Swapping residues in a minibinder against a Staphylococcus family X DNA polymerase

The target is a family X DNA polymerase from Staphylococcus, possibly just one domain of it: MTKKDVIKLLEQIATYMELKGENTFKISAYRKAAQSLELDERPLDEISDVTELKGIGKGVAEVINDYRETGESQYLQQLQEEVPEGLIPLLKIQGLGSKKIAKLYKELNIVDKASLQVACENGKVSELSGFAKKRNKTY

The starting binder: MRRRRSSSSEYRELRDAVRWMIEDMGIDLNEDEEELYREFLRAVSSGDRREVRRVARRVWRMLSRKLAPFYSREELEEMERDFMALVE

Backbone model:
């Protein structure tokens, strides 16, 4: 288990939380925890208490420690069950970040590329705030 | 046009966000800041919209100072907009 494995986990959790519309401050905390680990020069096994790093509180630390002890994250598994799998490929579409995809999911029940295509063809995406009509092309 | 409603459920998201930032992120508060946090919890519990707005703005100013070492100006501005949206 390396520090890079933990950083990747935290970034995955933040992405899934954003896709499901989780508390934006919690999402930011997971991203900052990843940054704090990246900036700390010690290898993971020299960091016994991750809350020593600024920006890593007990909630994020519990997720990190569960991962370190078991090699898996129950929290990530729960998030993966809650987020439609079809949303993940949409992250590769230029102009669609996880925040915009979360809005499409919440507002239009878009759960994959097919449902996004239908919504675009019906003009429903261009009606949604944050999506420009001048770019009403296939995503 | 908002109507008066049950106080504790209306501001649950705001309360949880502030609690998460203070208690879970490990932000250190001095005595005056602890009293502000207690005042905030009382305001949320009462459901007085005017009082919640007043105290929440003070809480955000305190939180933004504590978060500034970790977040860019752009990130803090976005977080402020999200925070104030919960106050309404």
């Amino acid at each position: 288990m390396t520090k890079k494995d933990v950083i990747k986990l935290l970034e995955q959790i933040a992405t899934y939380m954003e896709l499901k519309g989780e508390n934006t401050f919690k999402i930011s905390a997971y991203r900052k925890a990843a940054q704090s680990l990246e900036l700390d020069e010690r290898p993971l096994d020299e960091i016994s208490d991750v809350t020593e790093l600024k920006g890593i509180g007990k909630g994020v630390a519990e997720v990190i420690n569960d991962y370190r002890e078991t090699g898996e994250s129950q929290y990530l598994q729960q998030l993966q069950e809650e987020v439609p799998e079809g949303l993940i490929p949409l992250l590769k579409i230029q102009g669609l970040g996880s925040k915009k995809i979360a809005k499409l999911y919440k507002e239009l029940n878009i759960v994959d590329k097919a449902s996004l295509q239908v919504a675009c063809e019906n003009g429903k995406v261009s009606e949604l705030s944050g999506f420009a009509k001048k770019r009403n092309k296939t995503y | 046009m908002r109507r008066r409603r049950s106080s504790s459920s209306e501001y649950r998201e705001l309360r949880d966000a502030v609690r998460w930032m203070i208690e879970d992120m490990g932000i250190d508060l001095n005595e005056d800041e602890e009293e502000l946090y207690r005042e905030f919890l009382r305001a949320v519990s009462s459901g007085d919209r005017r009082e919640v707005r007043r105290v929440a703005r003070r809480v955000w100013r305190m939180l933004s100072r504590k978060l500034a070492p970790f977040y860019s100006r752009e990130e803090l501005e976005e977080m402020e907009r999200d925070f104030m949206a919960l106050v309404e």

All structures and effects described here were computed, and none was confirmed by experiment.

The first mutant carried Y71E and was predicted to attach to the target far less firmly than the starting binder. Y71, in a binder loop, had rested against target S28 and K32. With glutamate there, the binder could not be placed reliably. An acid near a lysine can look attractive, but it probably could not replace the ring's broad surface.

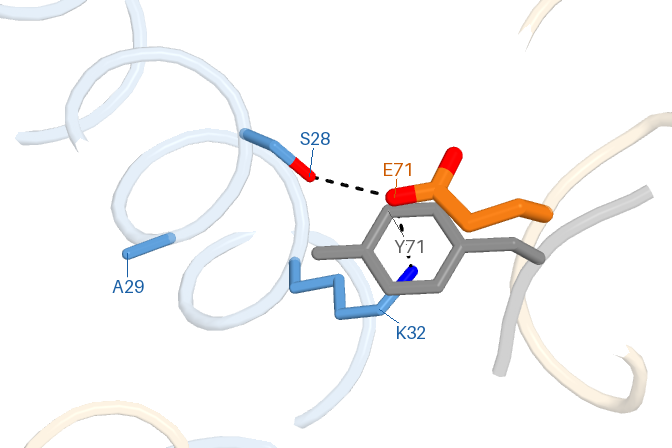
Y71E beside target S28, A29 and K32, with the old side chain gray, the new one orange and target residues blue. Each close-up shows one of several predicted models, with close polar atoms joined by dashes; the text goes by what most predictions agree on, which may be fewer bonds.

With E75Q in place, the binder was predicted to underperform the incumbent, still the starting design. E75, on the binder's fourth helix, had formed a salt bridge with target K32, whereas Q75 kept no lasting contact. Binder W20 gained contact with target F25, but that apparently did not offset the missing charge.

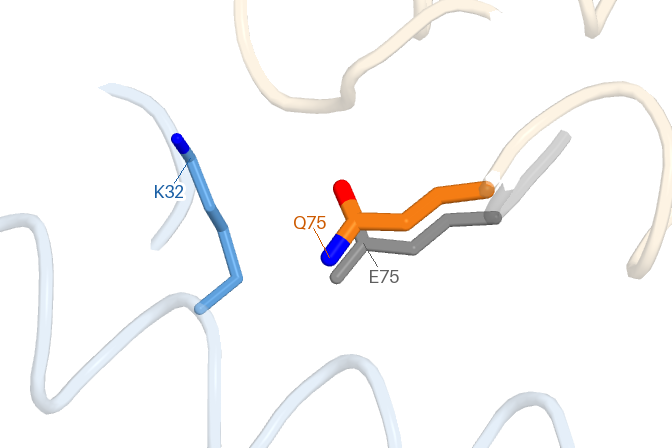
E75Q with target K32.

With A17L, the binder was expected to bind less avidly. Both alanine and leucine at this first-helix position lay against target F25, and binder W20 again reached that ring. The contacts did not explain the decline, though a larger side chain may have crowded the site.

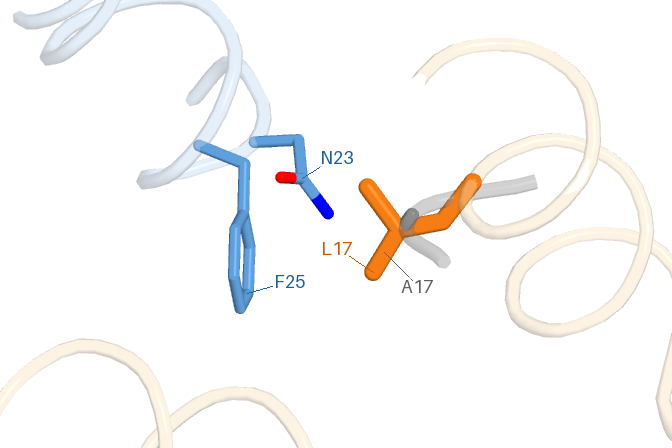
A17L with target N23 and F25.

For the Y71E/D82E mutant, predicted affinity fell steeply. Binder Y71 had met target S28 and K32, and D82, on the fourth helix, had touched target T24. The mutant had no dependable bound position. Since Y71E alone had done similar damage, this said little about D82E.

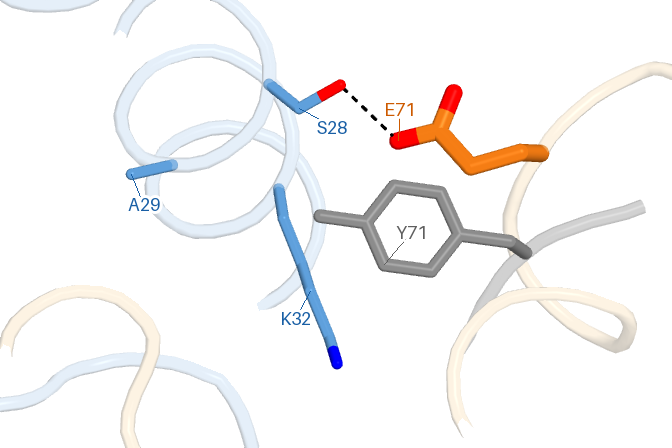
Y71E with target S28, A29 and K32.

The A17M/L86V mutant's computed affinity decreased. Binder M17 still lay against target F25, while shortening L86, near the end of the fourth helix, removed a faint contact with the same ring. Either swap could have been responsible, but a second enlargement of A17 had brought no evident benefit.

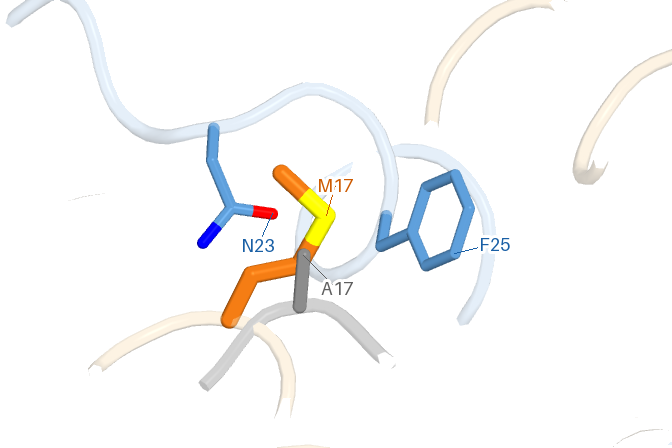
A17M with target N23 and F25.

Carrying E75K/D82E, the binder was predicted to attach less firmly. Reversing the charge at binder position 75 traded the salt bridge to target K32 for a glancing contact with S28. The longer E82 kept target T24, reached F25 and paired with K99. Given the E75Q result, the lost acid plausibly outweighed these additions.

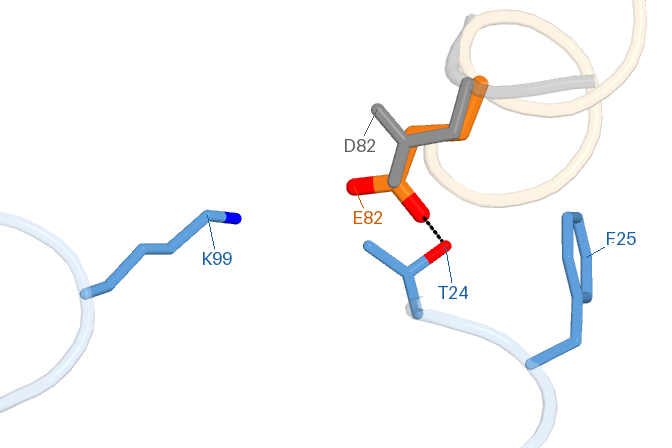
D82E with target T24, F25 and K99.

With D24K/M25I in place, the binder was expected to trail the incumbent. D24, ending the binder's first helix, had hydrogen-bonded to the backbone of target G59, and M25, in the next loop, had grazed target A29 and G57. The mutant's placement was uncertain. Lysine cannot accept a hydrogen bond as aspartate does, though the two swaps could not be judged separately.

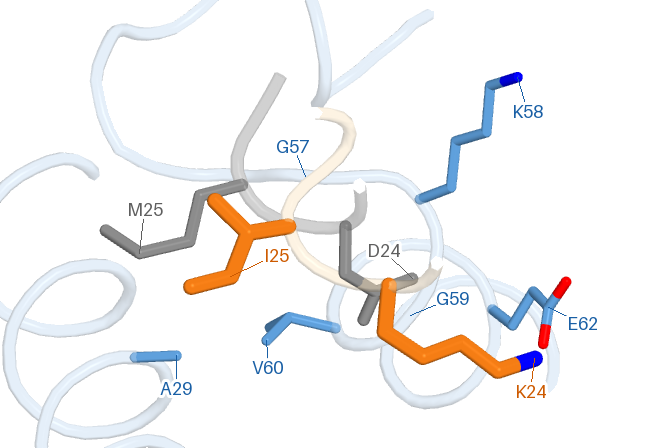
D24K/M25I with target A29, G57, K58, G59, V60 and E62.

With F70Y/Y71D, the binder was predicted to bind far less avidly. F70, on the binder's third helix, had leaned on target K54 and made a backbone hydrogen bond to K32, while Y71 covered S28 and K32. No trustworthy arrangement emerged for the mutant. This resembled the earlier results with an acid at 71, leaving the effect of F70Y unknown.

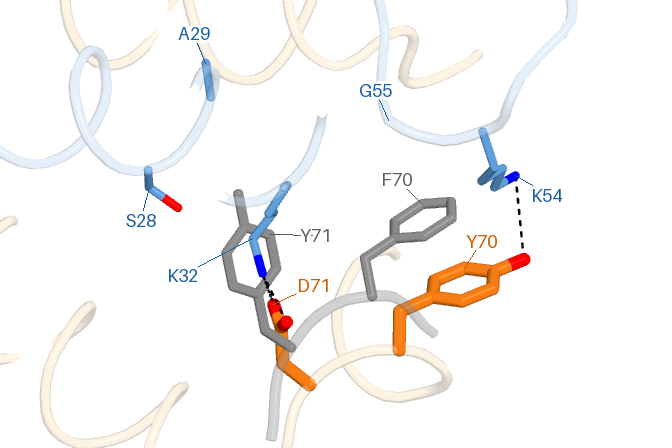
F70Y/Y71D with target S28, A29, K32, K54 and G55.

For the M79A mutant, modelled affinity fell. M79, on the binder's fourth helix, had been among the nonpolar side chains around target F25, and with alanine the complex was no longer well defined. Trimming it probably left a gap beside the ring.

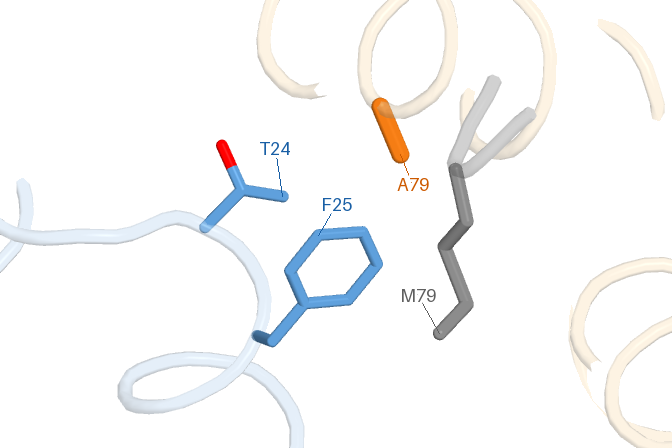
M79A with target T24 and F25.

The M21I/D24S mutant's predicted affinity increased, and it became the incumbent. I21, on the binder's first helix, kept methionine's contact with target F25. At binder position 24, the bond to target G59 gave way to a hydrogen bond between the backbones of S24 and target G57, while binder E23 bonded to G59 in the same way. Binder W20 and M25 also gained contact with target F25, although the salt bridge from E75 to target K32 disappeared. The smaller serine may have let the backbones approach each other, but neither swap was tested alone.

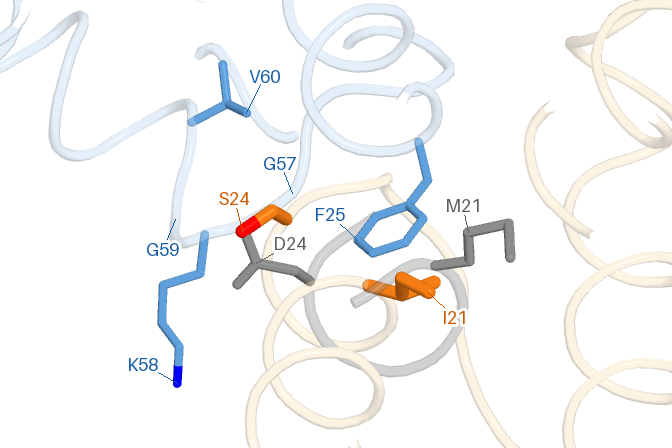
M21I/D24S with target F25, G57, K58, G59 and V60.

Carrying Y71F/D82K on top of those swaps, the binder was predicted to attach far less firmly. Binder F71 still met target S28 and K32. D82 had touched target N23 and T24 and hydrogen-bonded to both the side chain and backbone of T24. K82 lost N23 and the backbone bond, and brought a positive charge near target K99. Binder M25 picked up target K32 and G55, but W20 left target F25 and A29, and E23 lost its bond to G59. Charge repulsion was a plausible cause, though the missing tyrosine hydroxyl may also have mattered.

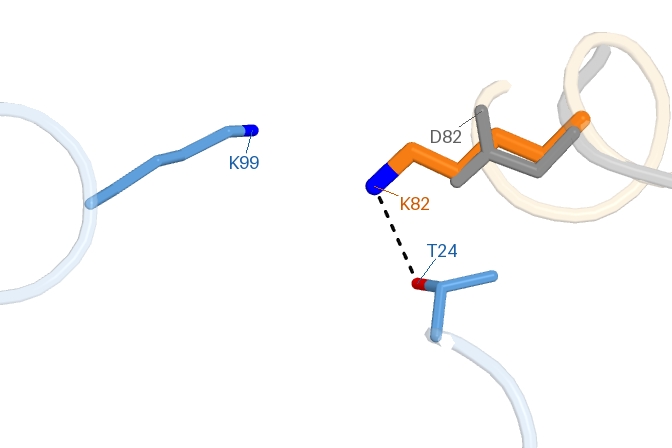
D82K with target T24 and K99, the old binder laid onto the new pose.

With W20F/F70I in place, the binder was predicted to outperform the incumbent, and replaced it. F20, on the binder's first helix, covered target F25, K26 and A29, as tryptophan had. Binder I70 kept the backbone bond to target K32 and the contacts with K54 and G55, and now also nestled against K32. Binder E78 lost a backbone hydrogen bond to target T24. The smaller nonpolar side chains may have fitted more snugly, but the credit belonged to the pair.

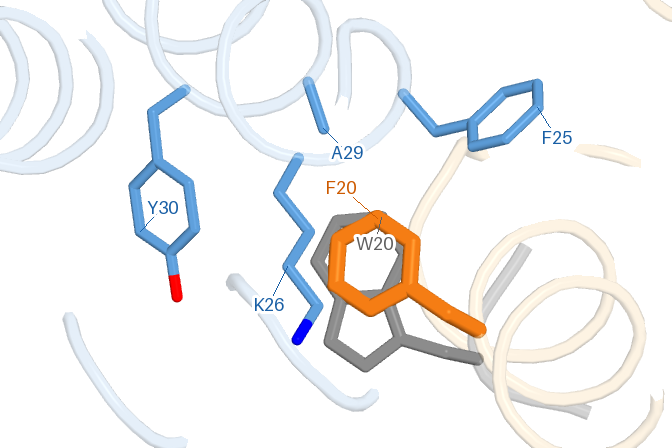
W20F with target F25, K26, A29 and Y30.

With D82E added alone, the binder was expected to bind more avidly, and this swap was also kept. Binder E82 gave up aspartate's hydrogen bond to the side chain of target T24 but retained the backbone bond, and lay along N23 and T24 as well as F25. The extra methylene probably supplied useful reach while preserving the negative charge. In the earlier mutants, its partner swaps may have masked this benefit.

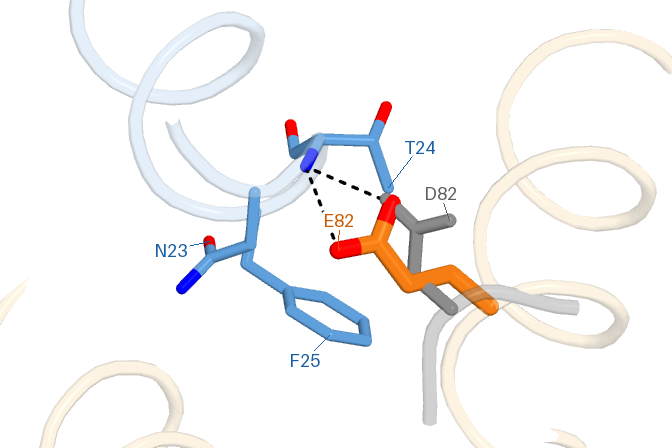
D82E with target N23, T24 and F25.

For the L86K mutant, predicted affinity fell relative to the new incumbent. Lysine at binder position 86 brushed target F25 just as leucine had, so the contacts offered no explanation.

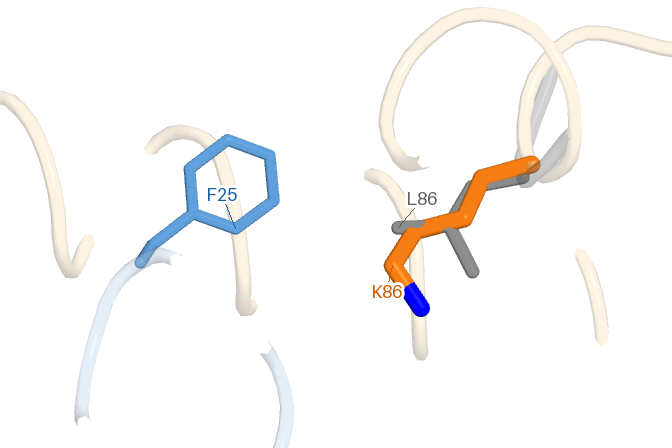
L86K with target F25.

The L86D mutant's computed affinity decreased too. Binder D86 lost the faint contact with target F25, and E82 also came away from that ring. With both charges faring worse, as had the valine-containing mutant, leucine may have helped sustain the nonpolar surroundings of target F25.

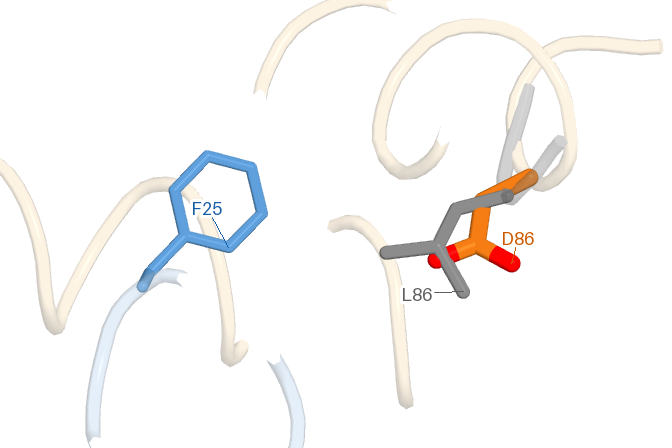
L86D with target F25.

Carrying Y71L/F83L, the binder was predicted to attach far less firmly. Binder L71 kept target K32 but lost S28, and L83, on the fourth helix, only skimmed target F25, where phenylalanine had sat closely. Binder M25 and W60 also lost target F25, and I70 no longer rested against K32, although E82 gained a hydrogen bond to T24. Removing both rings seemed to loosen both patches, with each swap's share unknown.

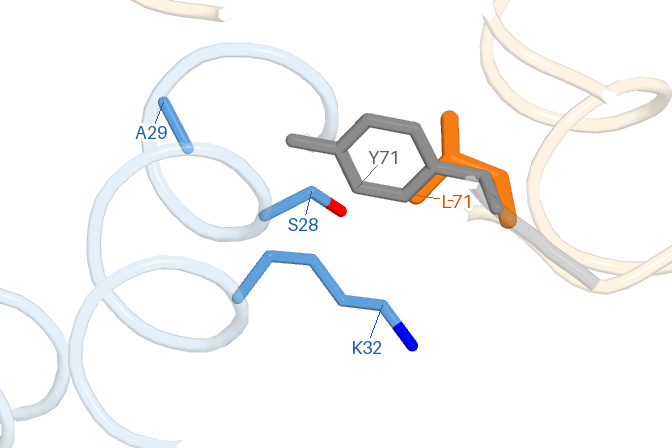
Y71L with target S28, A29 and K32.

The best design combined W20F/M21I/D24S/F70I/D82E. It had a confidently modelled interface and was predicted to bind far better than the starting binder: MRRRRSSSSEYRELRDAVRFIIESMGIDLNEDEEELYREFLRAVSSGDRREVRRVARRVWRMLSRKLAPIYSREELEEMEREFMALVE

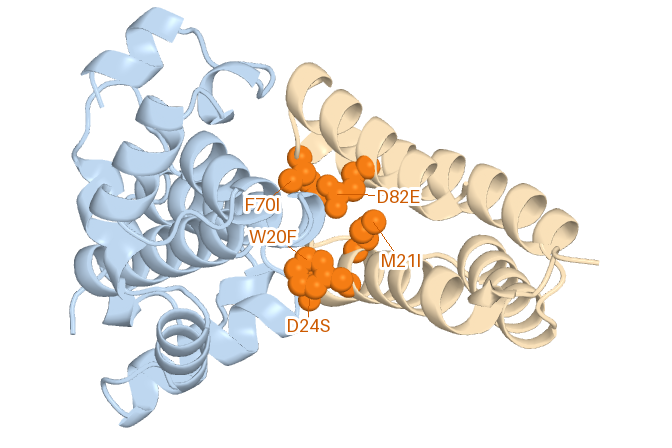
The final complex, with the target pale blue, the binder pale orange and the side chains that differ from the start as orange spheres.

The predictions favor a binder that surrounds target F25 with nonpolar side chains, here A17, F20, I21, M25, W60, M79 and F83, with L86 at the edge. Size appears to matter: position 17 did best small, while 79 did better as methionine than as alanine. Around target S28, K32, K54 and G55, they favor binder Y71 beside a nonpolar residue such as I70, with E75 to pair with K32. Binder E23 and a small S24 suit backbone bonding to target G57, K58 and G59. Acids suit the fourth helix, where E78 pairs with target K99 and E82 lies along N23, T24 and F25.

The predictions argue against enlarging binder A17, removing the charge at 75 or placing a charge at 86. Lysine at 24 or 82 also looks unfavorable, though each was tried only alongside another swap. Above all, they favor keeping Y71, since every mutant that replaced it was predicted to bind far more weakly.